The target is large ribosomal subunit protein uL18c from Gracilaria tenuistipitata var. liui.

Target sequence: MKKKIRGTKNRPRLCVFRSNKHIYAQIIDDTNNKIIATSSTLVILSEQNKKISNDCHAAHKIGQNIAQKSKALGIKKVIFDRQNKIYHGRIKALAEAVREEGIEF

Starting nanobody, numbered sequentially along its chain: EVQLVESGGGLVQAGGSLRLSCAASGFTFDNYLTGWYRQAPGKQRVVVASITNQGATEYPDSVKGRFTISRDNAKNTVYLQMNSLKPEDTAVYYCAKHPLRDDGREHWGQGTQVTVSS

Predicted complex (target, then binder):
Amino acid sequence: MKKKIRGTKNRPRLCVFRSNKHIYAQIIDDTNNKIIATSSTLVILSEQNKKISNDCHAAHKIGQNIAQKSKALGIKKVIFDRQNKIYHGRIKALAEAVREEGIEF
Amino acid sequence: EVQLVESGGGLVQAGGSLRLSCAASGFTFDNYLTGWYRQAPGKQRVVVASITNQGATEYPDSVKGRFTISRDNAKNTVYLQMNSLKPEDTAVYYCAKHPLRDDGREHWGQGTQVTVSS
Repeated sequence: MKKKIRGTKNRPRLCVFRSNKHIYAQIIDDTNNKIIATSSTLVILSEQNKKISNDCHAAHKIGQNIAQKSKALGIKKVIFDRQNKIYHGRIKALAEAVREEGIEF
Repeated sequence: EVQLVESGGGLVQAGGSLRLSCAASGFTFDNYLTGWYRQAPGKQRVVVASITNQGATEYPDSVKGRFTISRDNAKNTVYLQMNSLKPEDTAVYYCAKHPLRDDGREHWGQGTQVTVSS
């Protein structure tokens, strides 16, 4: 039986989703079944008046943004959930940006 | 197959309010993020709101505090409440469903015109 990754209020799950056109991050408290923060290329790159680009630079920006939102909510640690995706490319860029912002996992 | 139909557009005076609706059929909330977009004449289509399958929302600064996205699961409908409308908000507004996985596809509505007069 596979163990599922589960976050709590104090150490929520950082869940990363991607498609060909978008990358998307959620901070999830699984004990209350609640998404407590979200960031996506849909919105953050739109704020810069740029064409949305689903590359590692965009992934890094999403990592920065979700980490900043997490810190504003007092979150210092997360459990990283890459949804069975390989840790490289866009997923790695996002995760490294989160660590650079001071979030532990 | 997912079908999306926007409604609620029209002509409104500056400072006024409008509520747009996006009715979906064949939709499953667990697999999609819903976005509202707008496209003014000669401009690129841009996002103005998004809502996740569990209700978390995100807005660009240009509309934050004025626009509110919400959903009604029983009616399979997503709404965009637009307040304090400005002439700059004039555009065709579209709803879209974005997949939360690599093998899904986007679905788009036909669009609804919003015109804000000064």

All structures here are computed, so every binding effect is a prediction rather than a measurement.

Is the design with H98F likely to gain or lose affinity for the target? It is predicted to lose affinity. The edit replaces a polar ring in CDR3 with a hydrophobic one, but neither version can be placed reliably on the target, so contacts cannot explain the loss. The starting nanobody remains the template, the best design so far and the one that receives the next edits.

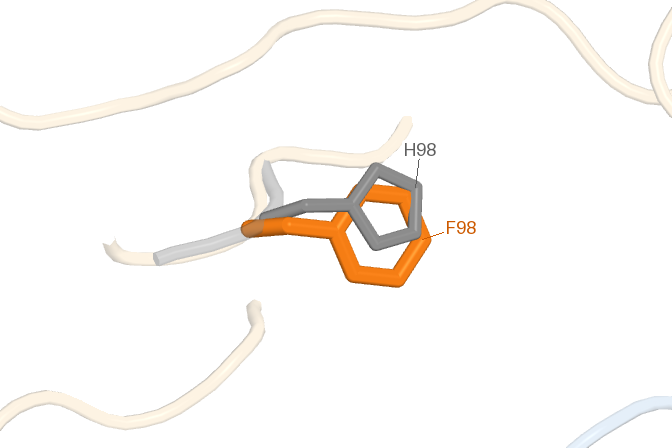
H98F, with the old side chain gray and the new one orange; target residues, blue in close-ups, are too distant to appear here. Each close-up shows one of several predicted models, with close polar atoms joined by dashes; the text counts only contacts that most of the models share.

Is the design with Q54W and Y59N worse at binding than the template? Yes, it is predicted to be slightly worse. CDR2 gains an aromatic ring at one position and loses one at another. With no dependable pose before or after, the cause is unclear, and both edits are dropped.

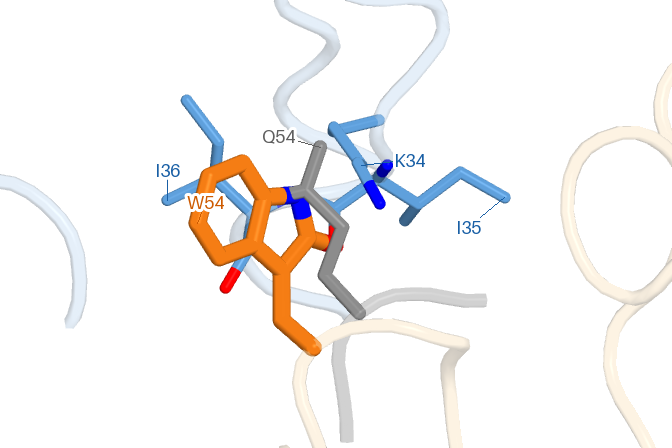
Q54W beside target K34, I35 and I36, with the old binder overlaid on the new pose.

Do E58S and D102Q render the binder less effective? Yes, its computed binding is weaker. The edits remove negative charges from CDR2 and CDR3 respectively, but the binder's placement stays too uncertain to tie either charge to a contact. The template is unchanged.

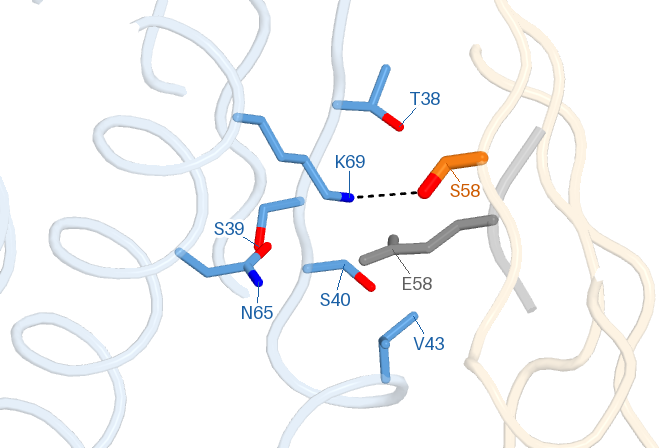
E58S with target T38, S39, S40, V43, N65 and K69.

Would Q54G and D102P leave the nanobody binding any differently? Yes, it is predicted to bind far more strongly, and it now takes up a well-defined pose. In CDR2, G54 grazes target K34 and I35, while P102 in CDR3 rests against target F17. Glycine may ease the approach of CDR2, and proline may stiffen CDR3 while giving the aromatic ring a nonpolar partner. Their contributions cannot be separated, and both enter the template.

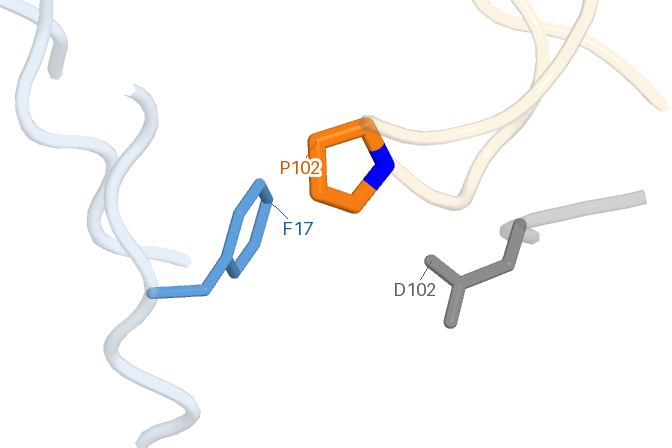
D102P beside target F17, with the old binder overlaid on the new pose.

How should the T52V design be ranked against the template? Far below it in predicted binding. In CDR2, T52 lies against target I35 and T38 and hydrogen-bonds to the I35 backbone. Valine has a similar shape and keeps the packing, but lacks the hydroxyl and loses the bond, which is the likely cause.

The interface also shifts elsewhere. Binder L33 and Y37 gain packing with target Y24 and L42 respectively, and binder E58 gains a hydrogen bond to target S40. Meanwhile, target E47 loses its salt bridge with binder R38 and its contact with binder V46, and target S46 loses its bond to the backbone of binder V47. The template keeps T52.

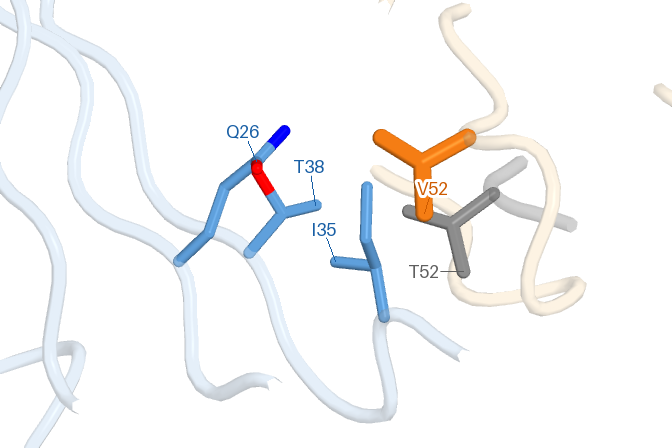
T52V with target Q26, I35 and T38.

Is a design carrying D30W, G54Y and A56G likely to gain or lose affinity? It is expected to lose a great deal. In the template, D30 in CDR1 brushes target K34, while in CDR2, G54 brushes target K34 and I35 and A56 sits against target I36 and A37. After the edits, no reliable pose remains. Two added aromatic side chains and a missing methyl group may upset this close fit, though no single edit can be blamed. None is kept.

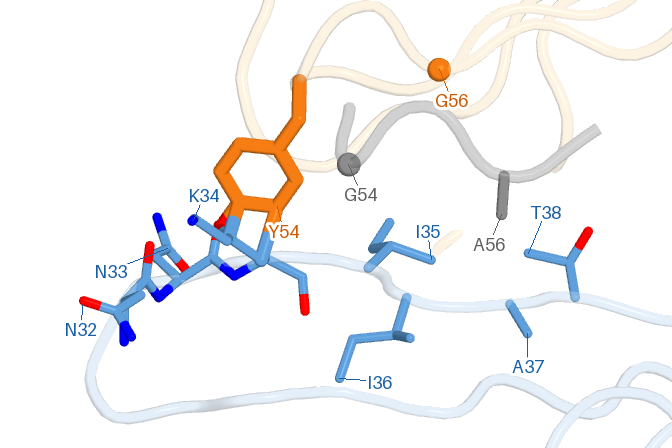
G54Y and A56G along the target stretch from N32 to T38.

Is the design with T52Y and N53F worse at binding than the template? Yes, it is modelled as far worse. Both original CDR2 residues hydrogen-bond to the target's backbone, T52 at I35 and N53 at N33 and I35, and N53 also leans on target K34. Large aromatic side chains probably cannot reproduce these short polar links. The binder's placement becomes uncertain, and the template stands.

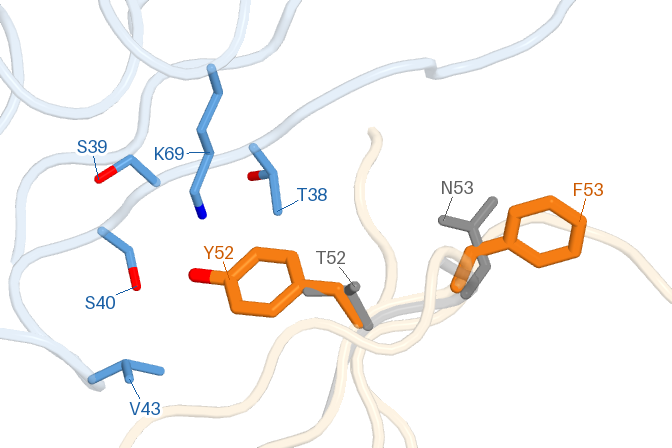
T52Y and N53F with target T38, S39, S40, V43 and K69, with the old binder overlaid on the new pose.

Do S50W, N53W and E58H render the binder less effective? Yes, predicted binding falls sharply. Of these CDR2 residues, S50 only skims target V43, but N53 bonds to the target's backbone. E58 lies along target T38, S39, V43 and I44, hydrogen-bonding to S39 and the backbone of S40. Replacing two well-connected residues while adding two tryptophans plausibly explains why the pose is no longer defined. The edits are discarded.

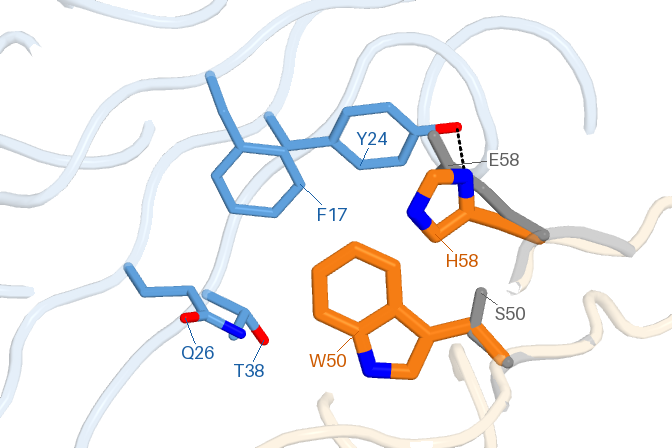
E58H and S50W with target F17, Y24, Q26 and T38, with the old binder overlaid on the new pose.

Would T52I and G54D leave the nanobody binding any differently? Yes, it is expected to bind far more weakly, with no settled pose. Like valine, isoleucine lacks the hydroxyl that T52 offers the backbone of target I35, while aspartate adds a charge where the binder had no side chain. Either could matter, and neither is carried forward.

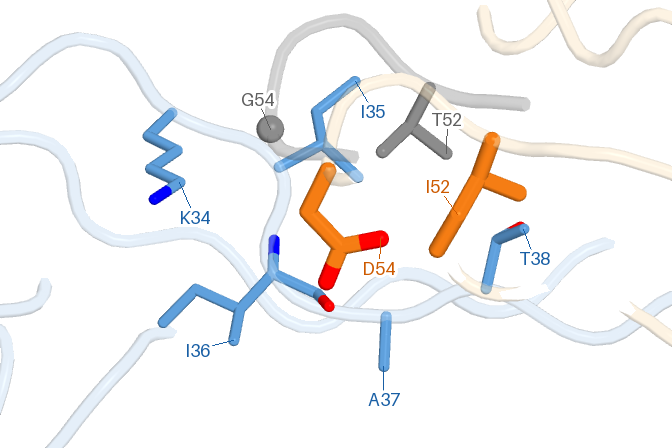
T52I and G54D along the target stretch from K34 to T38.

How should the design with T34S, G54K and G104S be ranked against the template? Far below it in computed binding, and its pose is uncertain. Binder T34 in CDR1 and G104 in CDR3 have no lasting target contacts to lose. Lysine at binder position 54 would bring bulk and a like charge close to target K34, making it a plausible cause, though the edits are not separated. All three are dropped.

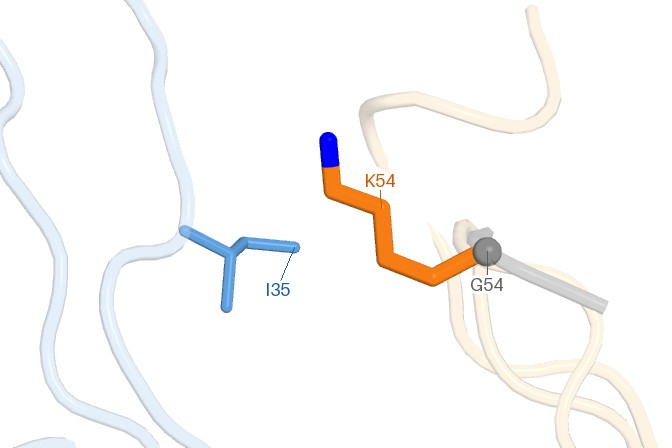
G54K beside target I35, with the old binder overlaid on the new pose.

Is a design with G54D alone likely to gain or lose affinity? It is predicted to lose heavily. This edit is enough to unsettle the pose, even though G54 makes only light contact with target K34 and I35. The nearby lysine might seem to invite an acid, but aspartate may be costly to strip of water here, or the loop may favor a backbone shape that glycine adopts more easily. G54 stays.

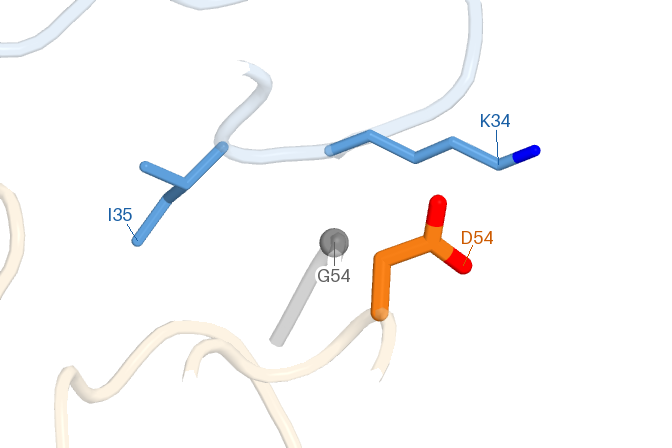
G54D beside target K34 and I35.

Is the E58T design worse at binding than the template? Yes, it is predicted to be far worse. Glutamate reaches along target T38, S39, V43 and I44 and bonds to S39 and the S40 backbone. Threonine is shorter and uncharged, so it probably cannot span that surface or make the same bonds. The binder no longer settles into a clear position, and the template keeps E58.

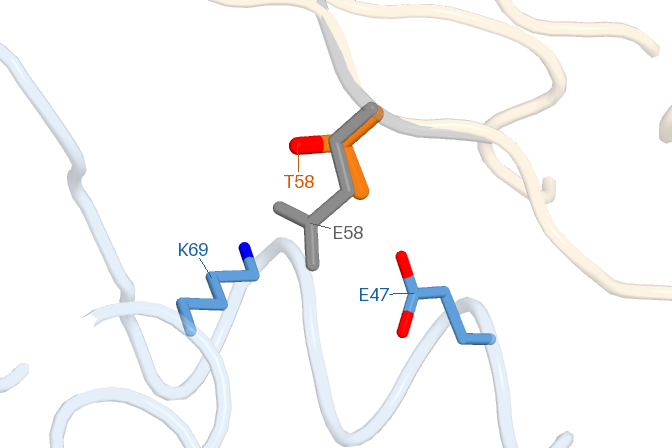
E58T with target E47 and K69, with the old binder overlaid on the new pose.

Do Y32T, G104S and R105P render the binder less effective? No, it is modelled as more effective. Position 32 in CDR1 and positions 104 and 105 in CDR3 make no consistent contact with the target before or after, so the benefit is probably indirect. Binder R101 gains packing against target F17, while binder E58 loses its contact with target I44. Proline may help hold CDR3 in a useful shape, but no one edit can take the credit. All three join the template.

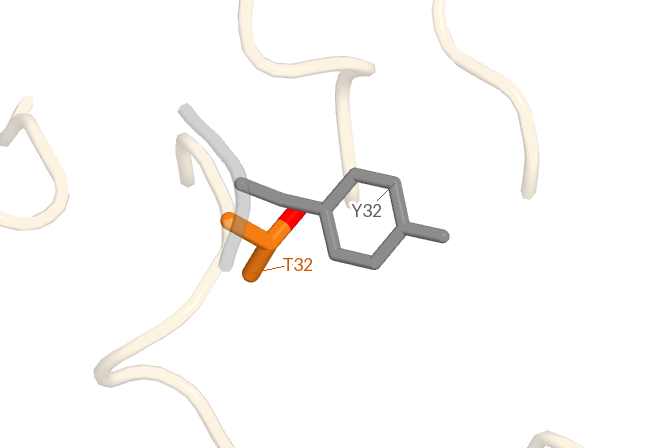
Y32T, with no target residue near enough to be drawn.

Would L33I leave the nanobody binding any differently? Yes, it is predicted to bind more strongly. In CDR1, leucine only grazes target Q26 and I35, whereas isoleucine nestles against I35. Binder P102 also gains packing with target Q26. The two side chains are alike in size and hydrophobicity, so branching nearer the backbone seems to fit this spot better. The template takes I33.

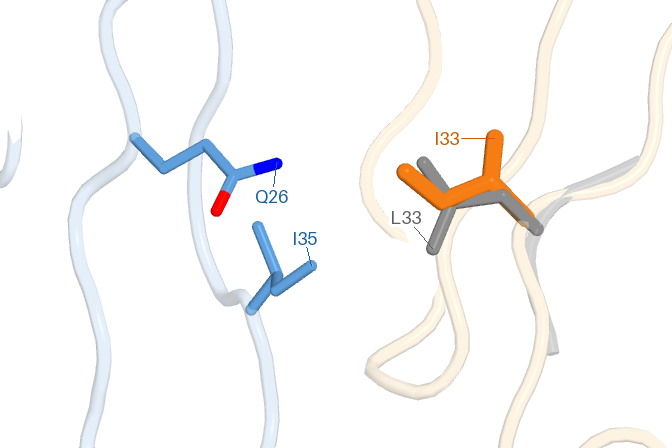
L33I beside target Q26 and I35.

Where should the design with F29S, A56G and H98F rank against the template? Below it in predicted binding. Position 29 in CDR1 has no regular target contact in either form, and H98F gives up a faint contact with target L42. Without its methyl group, binder position 56 trades packing against target I36 and A37 for glancing contacts from I35 to T38.

Elsewhere, binder N31 gains a hydrogen bond to target N33, binder V46 meets target S46, and the backbones of binder G54 and target I35 form a bond. However, binder R101 loses its packing with target F17, as does binder P102 with target Q26. The lost packing may outweigh the gains, and removing F29 could also disturb CDR1. None of the edits is kept.

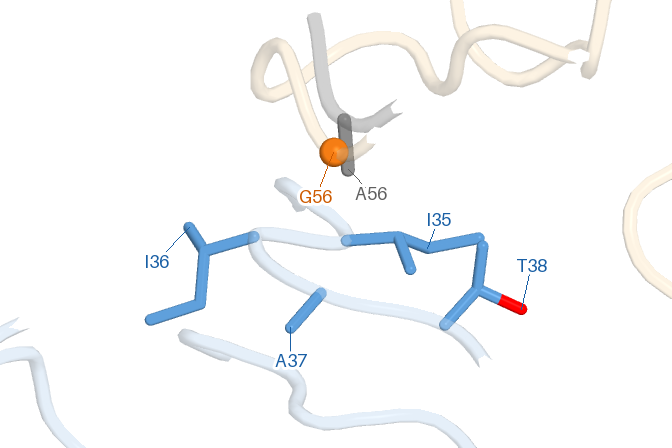
A56G with target I35, I36, A37 and T38.

Is a design with G54F and D103K likely to gain or lose affinity? The prediction is that it probably loses some. Binder F54 lies against target K34 and I36, but binder A56 loses its packing with target I36 and A37, and binder E58 loses a hydrogen bond to target S40. In CDR3, D103K gives up a light contact with target Y24. The ring may win its own contacts by pushing the rest of CDR2 out of place, though its effect is not isolated. The template is unchanged.

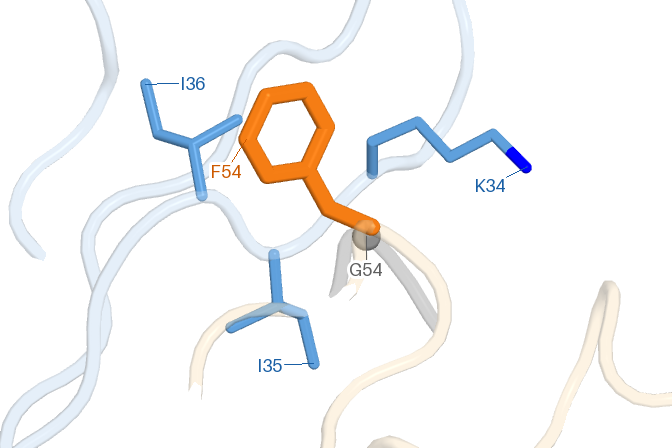
G54F beside target K34, I35 and I36.

The best design overall carries Y32T, L33I, Q54G, D102P, G104S and R105P. It has a well-defined modelled interface and is predicted to bind far better than the starting nanobody.

Final sequence: EVQLVESGGGLVQAGGSLRLSCAASGFTFDNTITGWYRQAPGKQRVVVASITNGGATEYPDSVKGRFTISRDNAKNTVYLQMNSLKPEDTAVYYCAKHPLRPDSPEHWGQGTQVTVSS

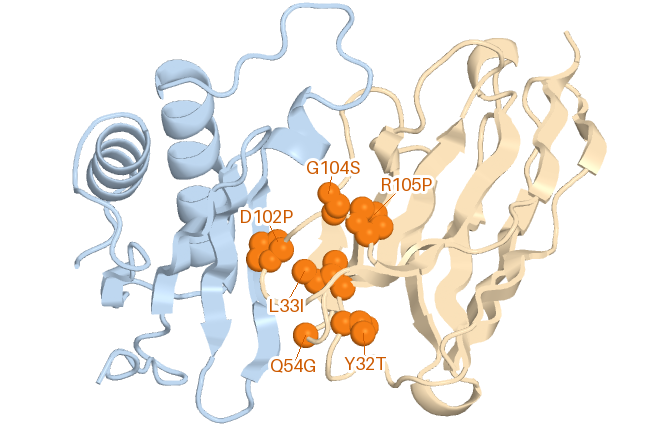
The whole final complex, with the target pale blue, the binder pale orange and the side chains that differ from the start as orange spheres.

What does this target want from a binder? The predictions favor a CDR2 that fits closely along target residues N33 to S40. That means short polar side chains at binder T52 and N53 to bond with the target's backbone, glycine at 54, a small alanine at 56, and a long glutamate at 58 to reach target S40. Single edits give the firmest support to T52, G54 and E58.

Around this core, the models favor isoleucine at binder position 33 against target I35, and proline at 102 against target F17, Y24 and Q26. Binder L100 and R101 add packing and hydrogen-bond to target Q26 and Q83 respectively. Framework V47 and P60 offer nonpolar surfaces around target V43, while salt bridges join binder D30 to target K34 and binder R38 to target E47. The predictions argue against removing the hydroxyl at 52, shortening the side chain at 58, placing a charge at 54, or crowding CDR2 with aromatic rings.